The target is the TRAM domain protein from Leptospira interrogans: MKSDSEGHKSSSKIQIHKGKILLKPRSWVNLGYSIANSEKETFFLKNAIPGETVDTVLLKRSGSLFWGVASEIQEVSSERISSDCSIFPRCGGCSYRHVSYQKELEIKKFLLQETLEHFLSKKHIQIPEIEILSGDPNGYRNTAQIQLGFAGNQRLAGFYEEFSHSIVNLPEEGCKNLPQEMNFAFAEFLKQEVKGSKQILKSKTLSFRLEGTKVISYKKNR

The starting binder is a nanobody, numbered sequentially along its chain: QVQLQESGGGLVQAGGSLRLSCAAAGRTFGIVEMGWFRQAPGKEREFVGTMYWIDGKPYYADSVKGRFIISRDNAKNTVYLQMNSLKPEDTAVYYCAAVASLGNLADYERYWGQGTQVTVSS

Co-folded model of the target and the binder:
């Protein structure tokens, strides 16, 4: 067995399927990750539902801890839905597009309840029943910062991949987390870029802020 | 950030039992996993078993399945290892380990105890 970077000798048993790491997520953790194990290795997986079997692409490592994304789902949970966003899960801007909004709220409530119970059980305090108050699952952001770049001749405008500075282009309809007004402003930006405008070539970000129903945009070169 | 303290090690005859304890202190908020590893002299540290904090389900190495039982006490932030039907091959330093989130809740680290010696005589 090979030693790892933690200064302790270790062993790992990772199953490979089609050149990817095959894992079985076991439980939800924060921010839309689920946790899986391969004996001494611990994995935090995006786009993975507890109880599934998934092929995993690893994105980050810290000793015997790994972060990854499910690329293919071999045994599918009944809770899985098709994402309503074409760039999920490559885009790092969303955590829960693989489950319904109702399920997302249930997961968040469960995690909060477990955290409070853990903290308060040391003091023998019983937590009250938590009630979730929720709003519209879409259009809720009043600011956005879109990354600008190039891949060869192709302009890139969108959000980073998780743990990366690689830009994932937003689709023409924009991002479902943004209000219609901001998505319209983004669509107008794209029309200018298609027509060959060079006004934003020096900018690294395009920022939007919603003020009432009016969208204010800013360009940042740094 | 998280400090782990093992106790309960010692000398036991083959076939006997021991119970190890591991108490977590410090920034214990965000622990998602606690469990046990062991290291015999001259060998690699090996996985024994772990428990996910959220669902309370343990997961064991094949070599200890059916003989070792992991349990927890949430109020004390403590995990236990009940070791039954002990064999000389179980002789090792037993280390407690925990996986806990950092302040941003998206990153995690693994923390280690100092270890407790378990010696199984034939």
């Amino acid at each position: 067995m090979k030693s790892d970077s933690e200064g302790h000798k270790s062993s790992s048993k990772i199953q490979i399927h089609k050149g990817k790491i095959l894992l079985k997520p076991r439980s939800w953790v924060n921010l839309g990750y689920s946790i899986a194990n391969s004996e001494k290795e611990t994995f935090f997986l995006k786009n993975a539902i507890p109880g599934e079997t998934v092929d995993t692409v690893l994105l980050k490592r810290s000793g015997s801890l790994f972060w990854g994304v499910a690329s293919e789902i071999q045994e599918v949970s009944s809770e899985r839905i098709s994402s309503d966003c074409s760039i999920f899960p490559r885009c790092g801007g969303c955590s829960y597009r693989h489950v319904s909004y109702q399920k997302e709220l249930e997961i968040k409530k469960f995690l909060l309840q477990e955290t409070l119970e853990h903290f308060l059980s040391k003091k023998h305090i019983q937590i009250p029943e938590i009630e979730i108050l929720s709003g519209d699952p879409n259009g809720y952001r009043n600011t956005a910062q879109i990354q600008l770049g190039f891949a060869g001749n192709q302009r890139l405008a969108g959000f980073y991949e998780e743990f990366s500075h690689s830009i994932v282009n937003l689709p023409e309809e924009g991002c479902k987390n943004l209000p219609q007004e901001m998505n319209f402003a983004f669509a107008e930006f794209l029309k200018q870029e298609v027509k060959g405008s060079k006004q934003i070539l020096k900018s690294k970000t395009l920022s939007f802020r919603l003020e009432g129903t009016k969208v204010i945009s800013y360009k940042k070169n740094r | 950030q998280v400090q782990l303290q093992e106790s309960g090690g010692g000398l036991v005859q083959a076939g006997g039992s021991l119970r190890l304890s591991c108490a977590a202190a410090g920034r214990t908020f965000g622990i998602v996993e606690m469990g046990w590893f062991r290291q015999a002299p001259g060998k690699e540290r090996e996985f024994v078993g772990t428990m996910y904090w959220i669902d309370g389900k343990p997961y064991y190495a094949d070599s200890v399945k059916g003989r070792f039982i992991i349990s927890r006490d949430n109020a004390k932030n403590t995990v236990y290892l009940q070791m039954n039907s002990l064999k000389p091959e179980d002789t090792a330093v037993y280390y407690c380990a925990a996986v806990a989130s950092l302040g941003n809740l998206a990153d995690y680290e693994r923390y280690w105890g100092q270890g407790t010696q378990v010696t199984v005589s034939s």

Every structure and outcome here reflects how a prediction model sees the interface, and none is a laboratory measurement.

What happens when the starting binder takes two CDR3 changes, L105M and Y108L?

The design ranks worse, so the start remains the baseline. L105 only grazes target N30 and L31, whereas methionine lies against V29, Y33 and F44 and makes a backbone hydrogen bond to W67. Leucine at 108 still meets target F44 and W67. However, the pose shifts, and binder Y52 loses its hydrogen bonds to target N37, which may offset the new contacts.

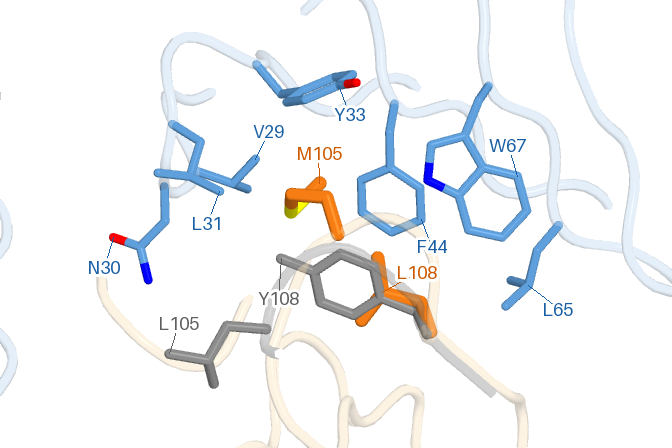
L105M and Y108L near target V29, Y33, F44 and W67, with the old binder laid onto the new pose, old side chains gray, new ones orange and target residues blue. These views use one predicted model apiece and draw its polar contacts as dashes; a bond that most other predictions lack is treated as absent in the text.

How does the binder fare with D55F in CDR2 and V99I in CDR3?

Predicted affinity is far lower. In the baseline, D55 is at the fringe of target R26 and S27, and V99 rests on target L65. Both replacements add bulk, but the variant cannot be placed reliably, so its contacts offer no explanation.

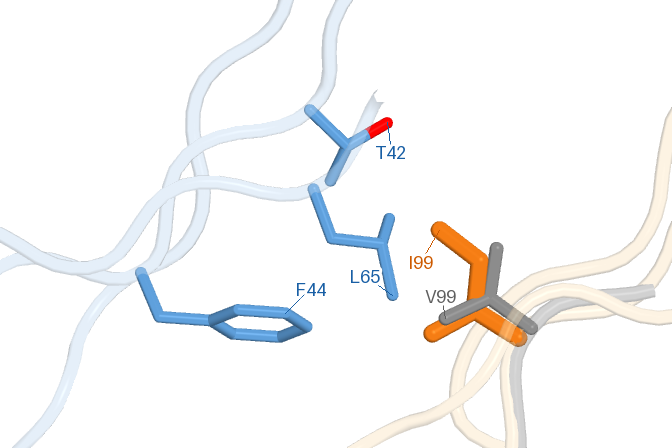
V99I beside target T42, F44 and L65.

What comes of adding a hydroxyl in CDR1 with F29Y and removing one in CDR3 with Y108F?

The modelled interaction gets weaker. The ring at 29 stays against target T115, while the ring at 108 keeps target F44 and W67 and adds V29. With the packing preserved, the contacts do not account for the decline.

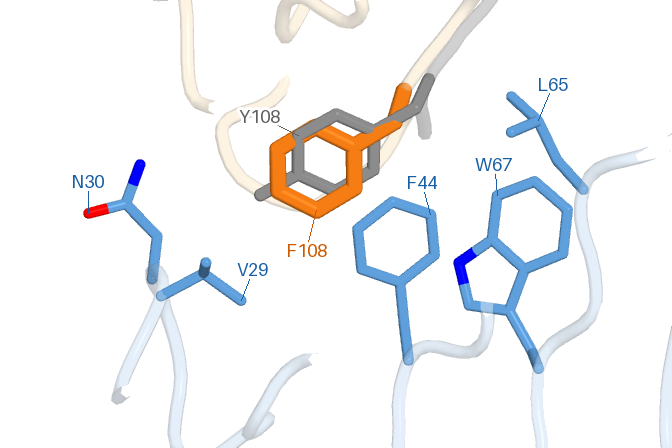
Y108F among target V29, F44 and W67.

Where does a design with I54V in CDR2 and Y108R in CDR3 rank?

It ranks far worse, with no dependable binding arrangement. Baseline I54 touches target F110, and Y108 leans on target F44 and W67. Shortening one hydrophobic side chain and bringing a charge to that aromatic patch could each be costly.

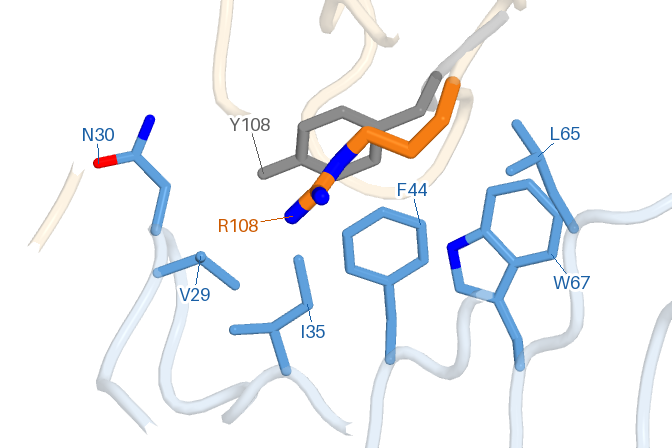
Y108R laid onto the earlier pose, near target V29, F44 and W67.

What does Y108F do by itself?

It is expected to hurt. Phenylalanine keeps tyrosine's contacts with target F44 and W67, but binder Y52 gives up target N37 for S27, W28 and V29. The missing hydroxyl may therefore matter indirectly, through how the binder settles.

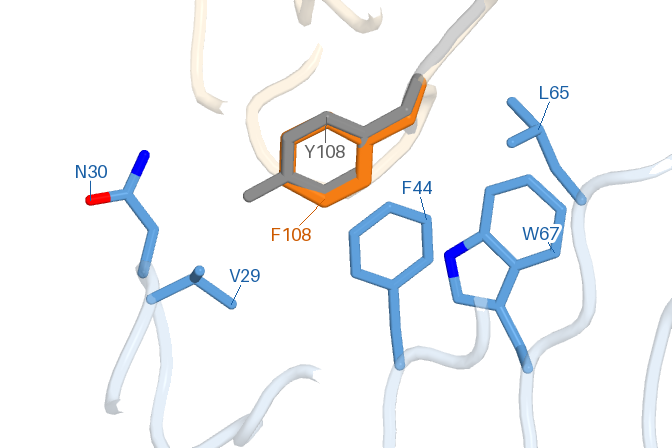
Y108F with target F44, L65 and W67.

How does R110Q, in CDR3, compare with the baseline?

The modelled interaction gets much weaker, and the binder's placement becomes uncertain. R110 hydrogen-bonds to target T42, S64 and the backbone of K40. Glutamine is shorter and neutral, and probably cannot span the same acceptors.

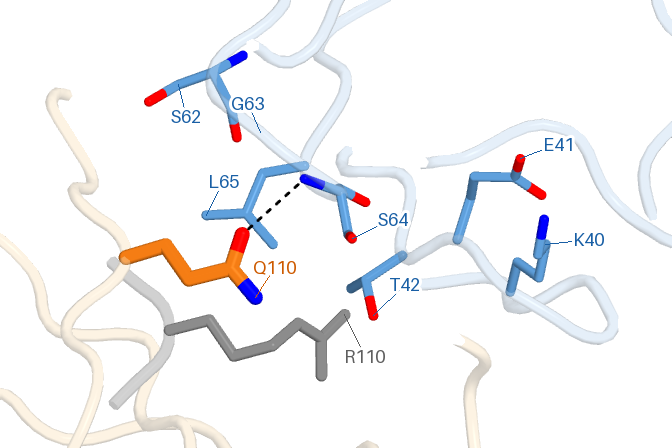
R110Q facing target K40, T42 and S64.

What if A106L accompanies Y108F in CDR3?

This design ranks better, and both changes enter the baseline. Alanine offers only a backbone hydrogen bond to target W67; leucine keeps it and reaches target L31, Y33 and F163. F108 retains target F44 and trades W67 for V29. Since Y108F alone ranks worse, the gain likely comes from leucine filling a hydrophobic patch.

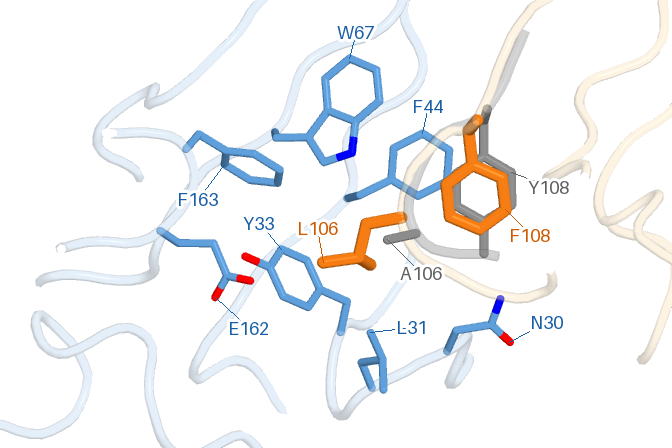
A106L and Y108F amid target L31, Y33, F44, W67 and F163.

What is the effect of G30R in CDR1 together with K57S in CDR2?

Predicted affinity is higher, and both are carried forward. Glycine has no lasting contact, whereas arginine hydrogen-bonds to target N30, T115 and the backbone of L111. Position 57 loses its backbone hydrogen bond to target R26. Arginine's long polar reach is a plausible source of the gain, though neither change is tested alone.

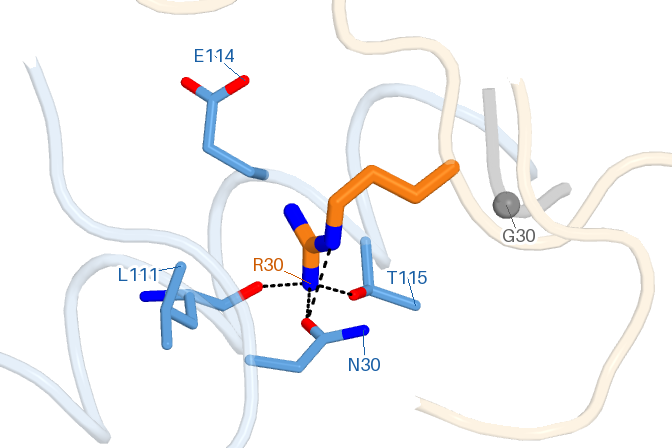
G30R with target N30, L111, E114 and T115.

How do F29N in CDR1 and L105Y in CDR3 turn out?

They are expected to hurt badly, and no trustworthy pose emerges. Baseline F29 sits against T115 and F119 on a target helix, while L105 contacts target N30 and L31. Asparagine may cover the helix poorly, or tyrosine may crowd its neighbours.

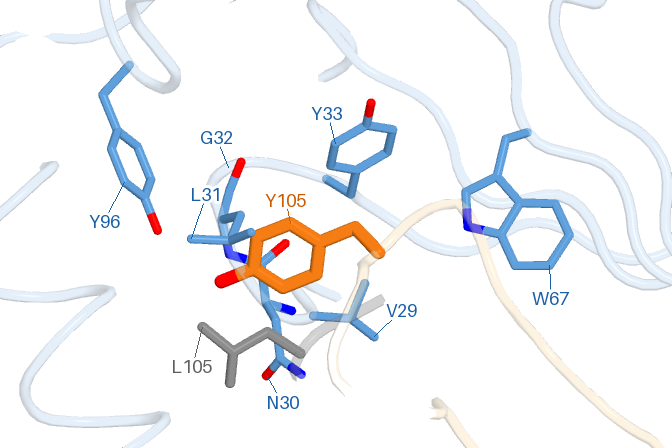
L105Y laid onto the earlier pose, near target N30, L31 and Y33.

What follows from placing a proline in CDR3 with L105P?

The design ranks worse. Proline preserves leucine's contacts with target N30 and L31, including the backbone hydrogen bond to N30. Elsewhere some contacts form, but binder T28 loses a hydrogen bond to target H118 and binder F29 leaves target T115. A stiffer loop might alter how CDR1 meets the helix.

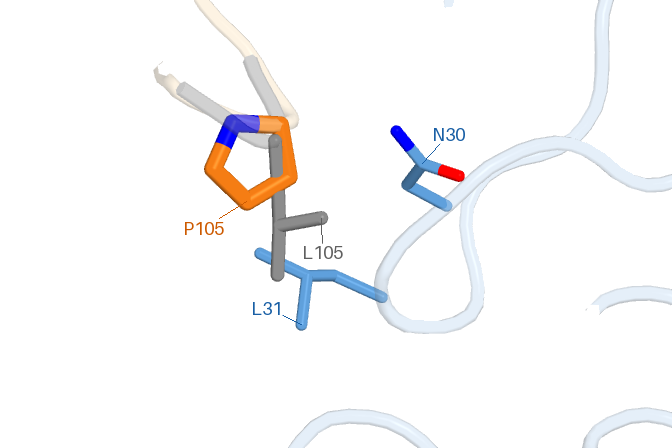
L105P next to target N30 and L31.

What happens when L106A restores the original CDR3 alanine?

Predicted affinity is lower. Leucine nestles against target L31, Y33 and F163, whereas alanine merely brushes L31 and W67. Binder L105 also loses its backbone hydrogen bond to target N30. This single change supports the idea that the patch rewards a larger hydrophobic side chain.

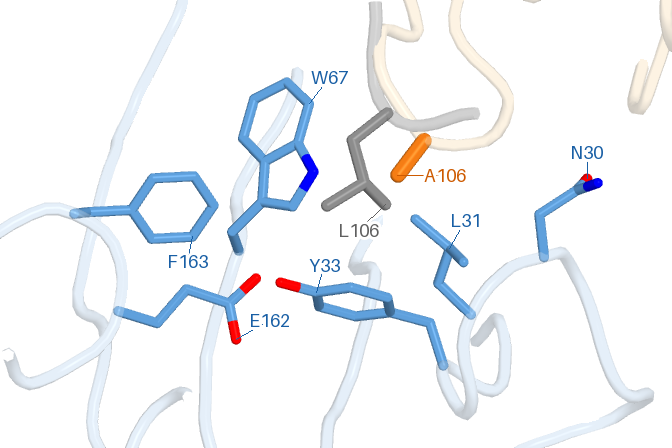
L106A beside target L31, Y33, W67 and F163.

How does the interface respond to F29S in CDR1 and Y52R in CDR2?

The modelled interaction becomes far weaker, leaving the pose unresolved. Serine removes the ring that covers target T115 and F119. Y52 lies against target R26 and N37, so arginine there could bring like charges together. Either change may be responsible.

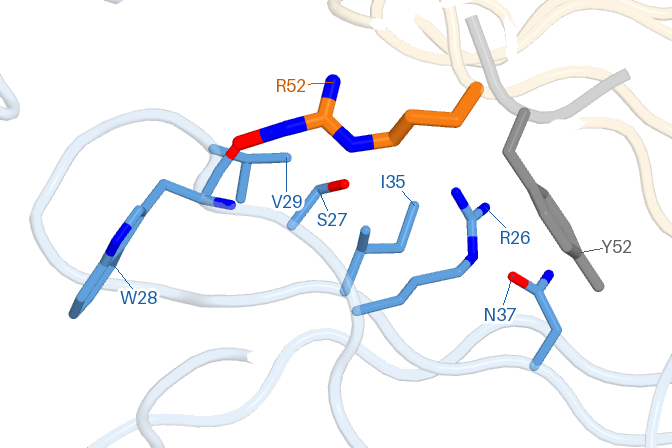
Y52R near target R26, I35 and N37.

What about I31T in CDR1 paired with R110W in CDR3?

This pair ranks far worse and has no reliable placement. Baseline I31 touches target H118, and R110 hydrogen-bonds to target T42 and S64. As with glutamine earlier, tryptophan probably cannot replace arginine's bonding, though I31T may contribute too.

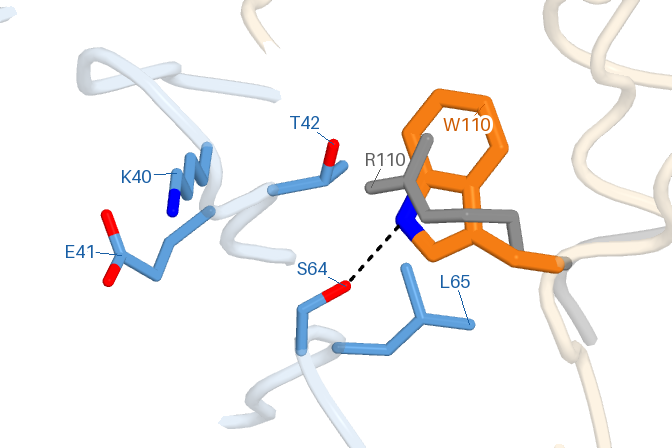
R110W alongside target T42, S64 and L65.

Does the polar CDR3 change L105N help or hurt?

It is expected to help, and joins the baseline. Asparagine keeps the backbone hydrogen bond to target N30 but gives up leucine's packing against N30 and L31. Meanwhile, binder S101 and G103 gain hydrogen bonds to target N30, and binder R30 settles against target L111. The benefit seems to come from how the surrounding loop arranges itself.

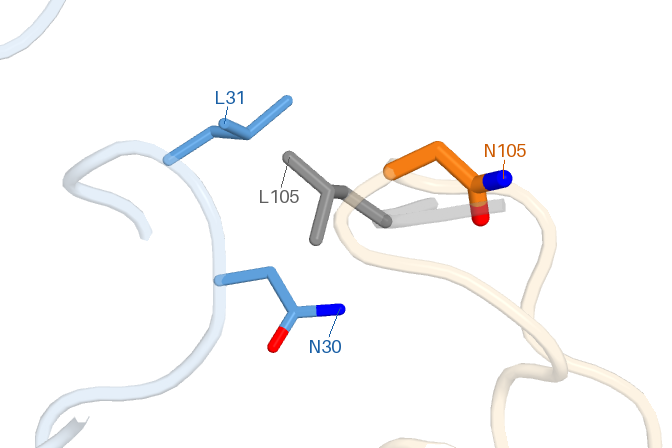
L105N next to target N30 and L31.

Where do R30G in CDR1 and L106T in CDR3 leave the design?

Its predicted affinity is much lower, and its pose is uncertain. Glycine cannot supply R30's side-chain hydrogen bonds or its salt bridge to target E114. Threonine is shorter and more polar than the leucine touching target L31, Y33, E162 and F163. Two anchors are probably compromised at once.

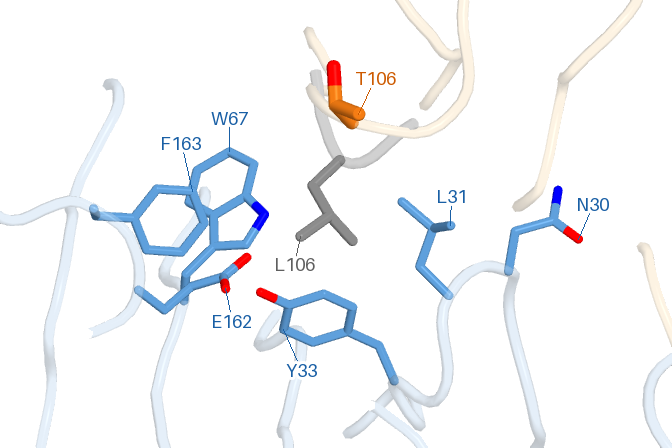
L106T among target L31, Y33, E162 and F163.

What results from removing a negative charge in CDR1 with E33Q and adding one in CDR2 with Y52D?

The modelled interaction gets weaker. E33 hydrogen-bonds to target N37 and T42, whereas glutamine only skims that stretch. Aspartate at 52 gains a hydrogen bond to target N37 but lacks tyrosine's contact with target R26. Binder R110 also loses its bond to target T42, suggesting a disturbed polar network.

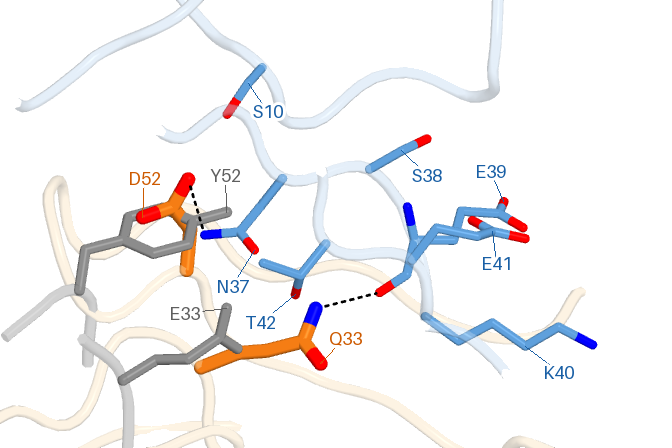
E33Q and Y52D by target N37, E39, K40 and T42.

How do the adjacent CDR3 changes N105Y and L106G fare?

They rank worse than the baseline. Tyrosine touches target L31, but the backbone hydrogen bonds from binder positions 105 and 103 to target N30 disappear. Glycine holds none of leucine's contacts. Both lost bonding and an emptied hydrophobic patch may contribute.

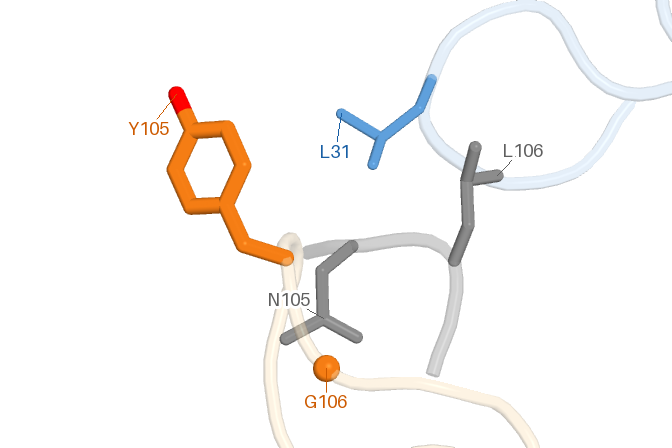
N105Y and L106G near target L31, with the old binder laid onto the new pose.

The best design overall carries G30R, K57S, L105N, A106L and Y108F, has a confidently predicted interface, and ranks far better than the start: QVQLQESGGGLVQAGGSLRLSCAAAGRTFRIVEMGWFRQAPGKEREFVGTMYWIDGSPYYADSVKGRFIISRDNAKNTVYLQMNSLKPEDTAVYYCAAVASLGNNLDFERYWGQGTQVTVSS

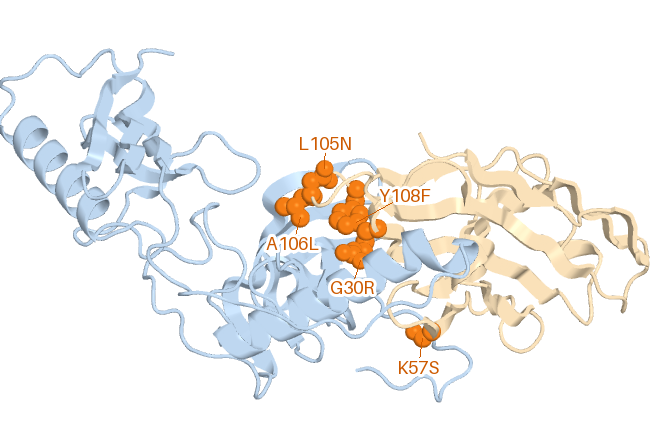
The whole final complex, with the target pale blue, the binder pale orange and side chains that differ from the start as orange spheres.

Against this target, the predictions favor hydrophobic anchors supported by hydrogen bonds. The clearest evidence lies in the binder's CDR3: leucine at 106 for target L31, Y33 and F163, arginine at 110 for target T42 and S64, and asparagine at 105, with the loop bonding to target N30. An aromatic ring at 108 covers target F44, although phenylalanine by itself ranks below tyrosine.

With less certainty, since the evidence comes from paired changes, the predictions favor binder F29 and R30 against the target helix around T115, E33 bonding to target N37 and T42, and Y52 beside target R26. They argue against shrinking binder position 106, replacing R110 or putting proline at 105, and suggest caution with small polar residues at 29, tyrosine at 105 and nonaromatic residues at 108.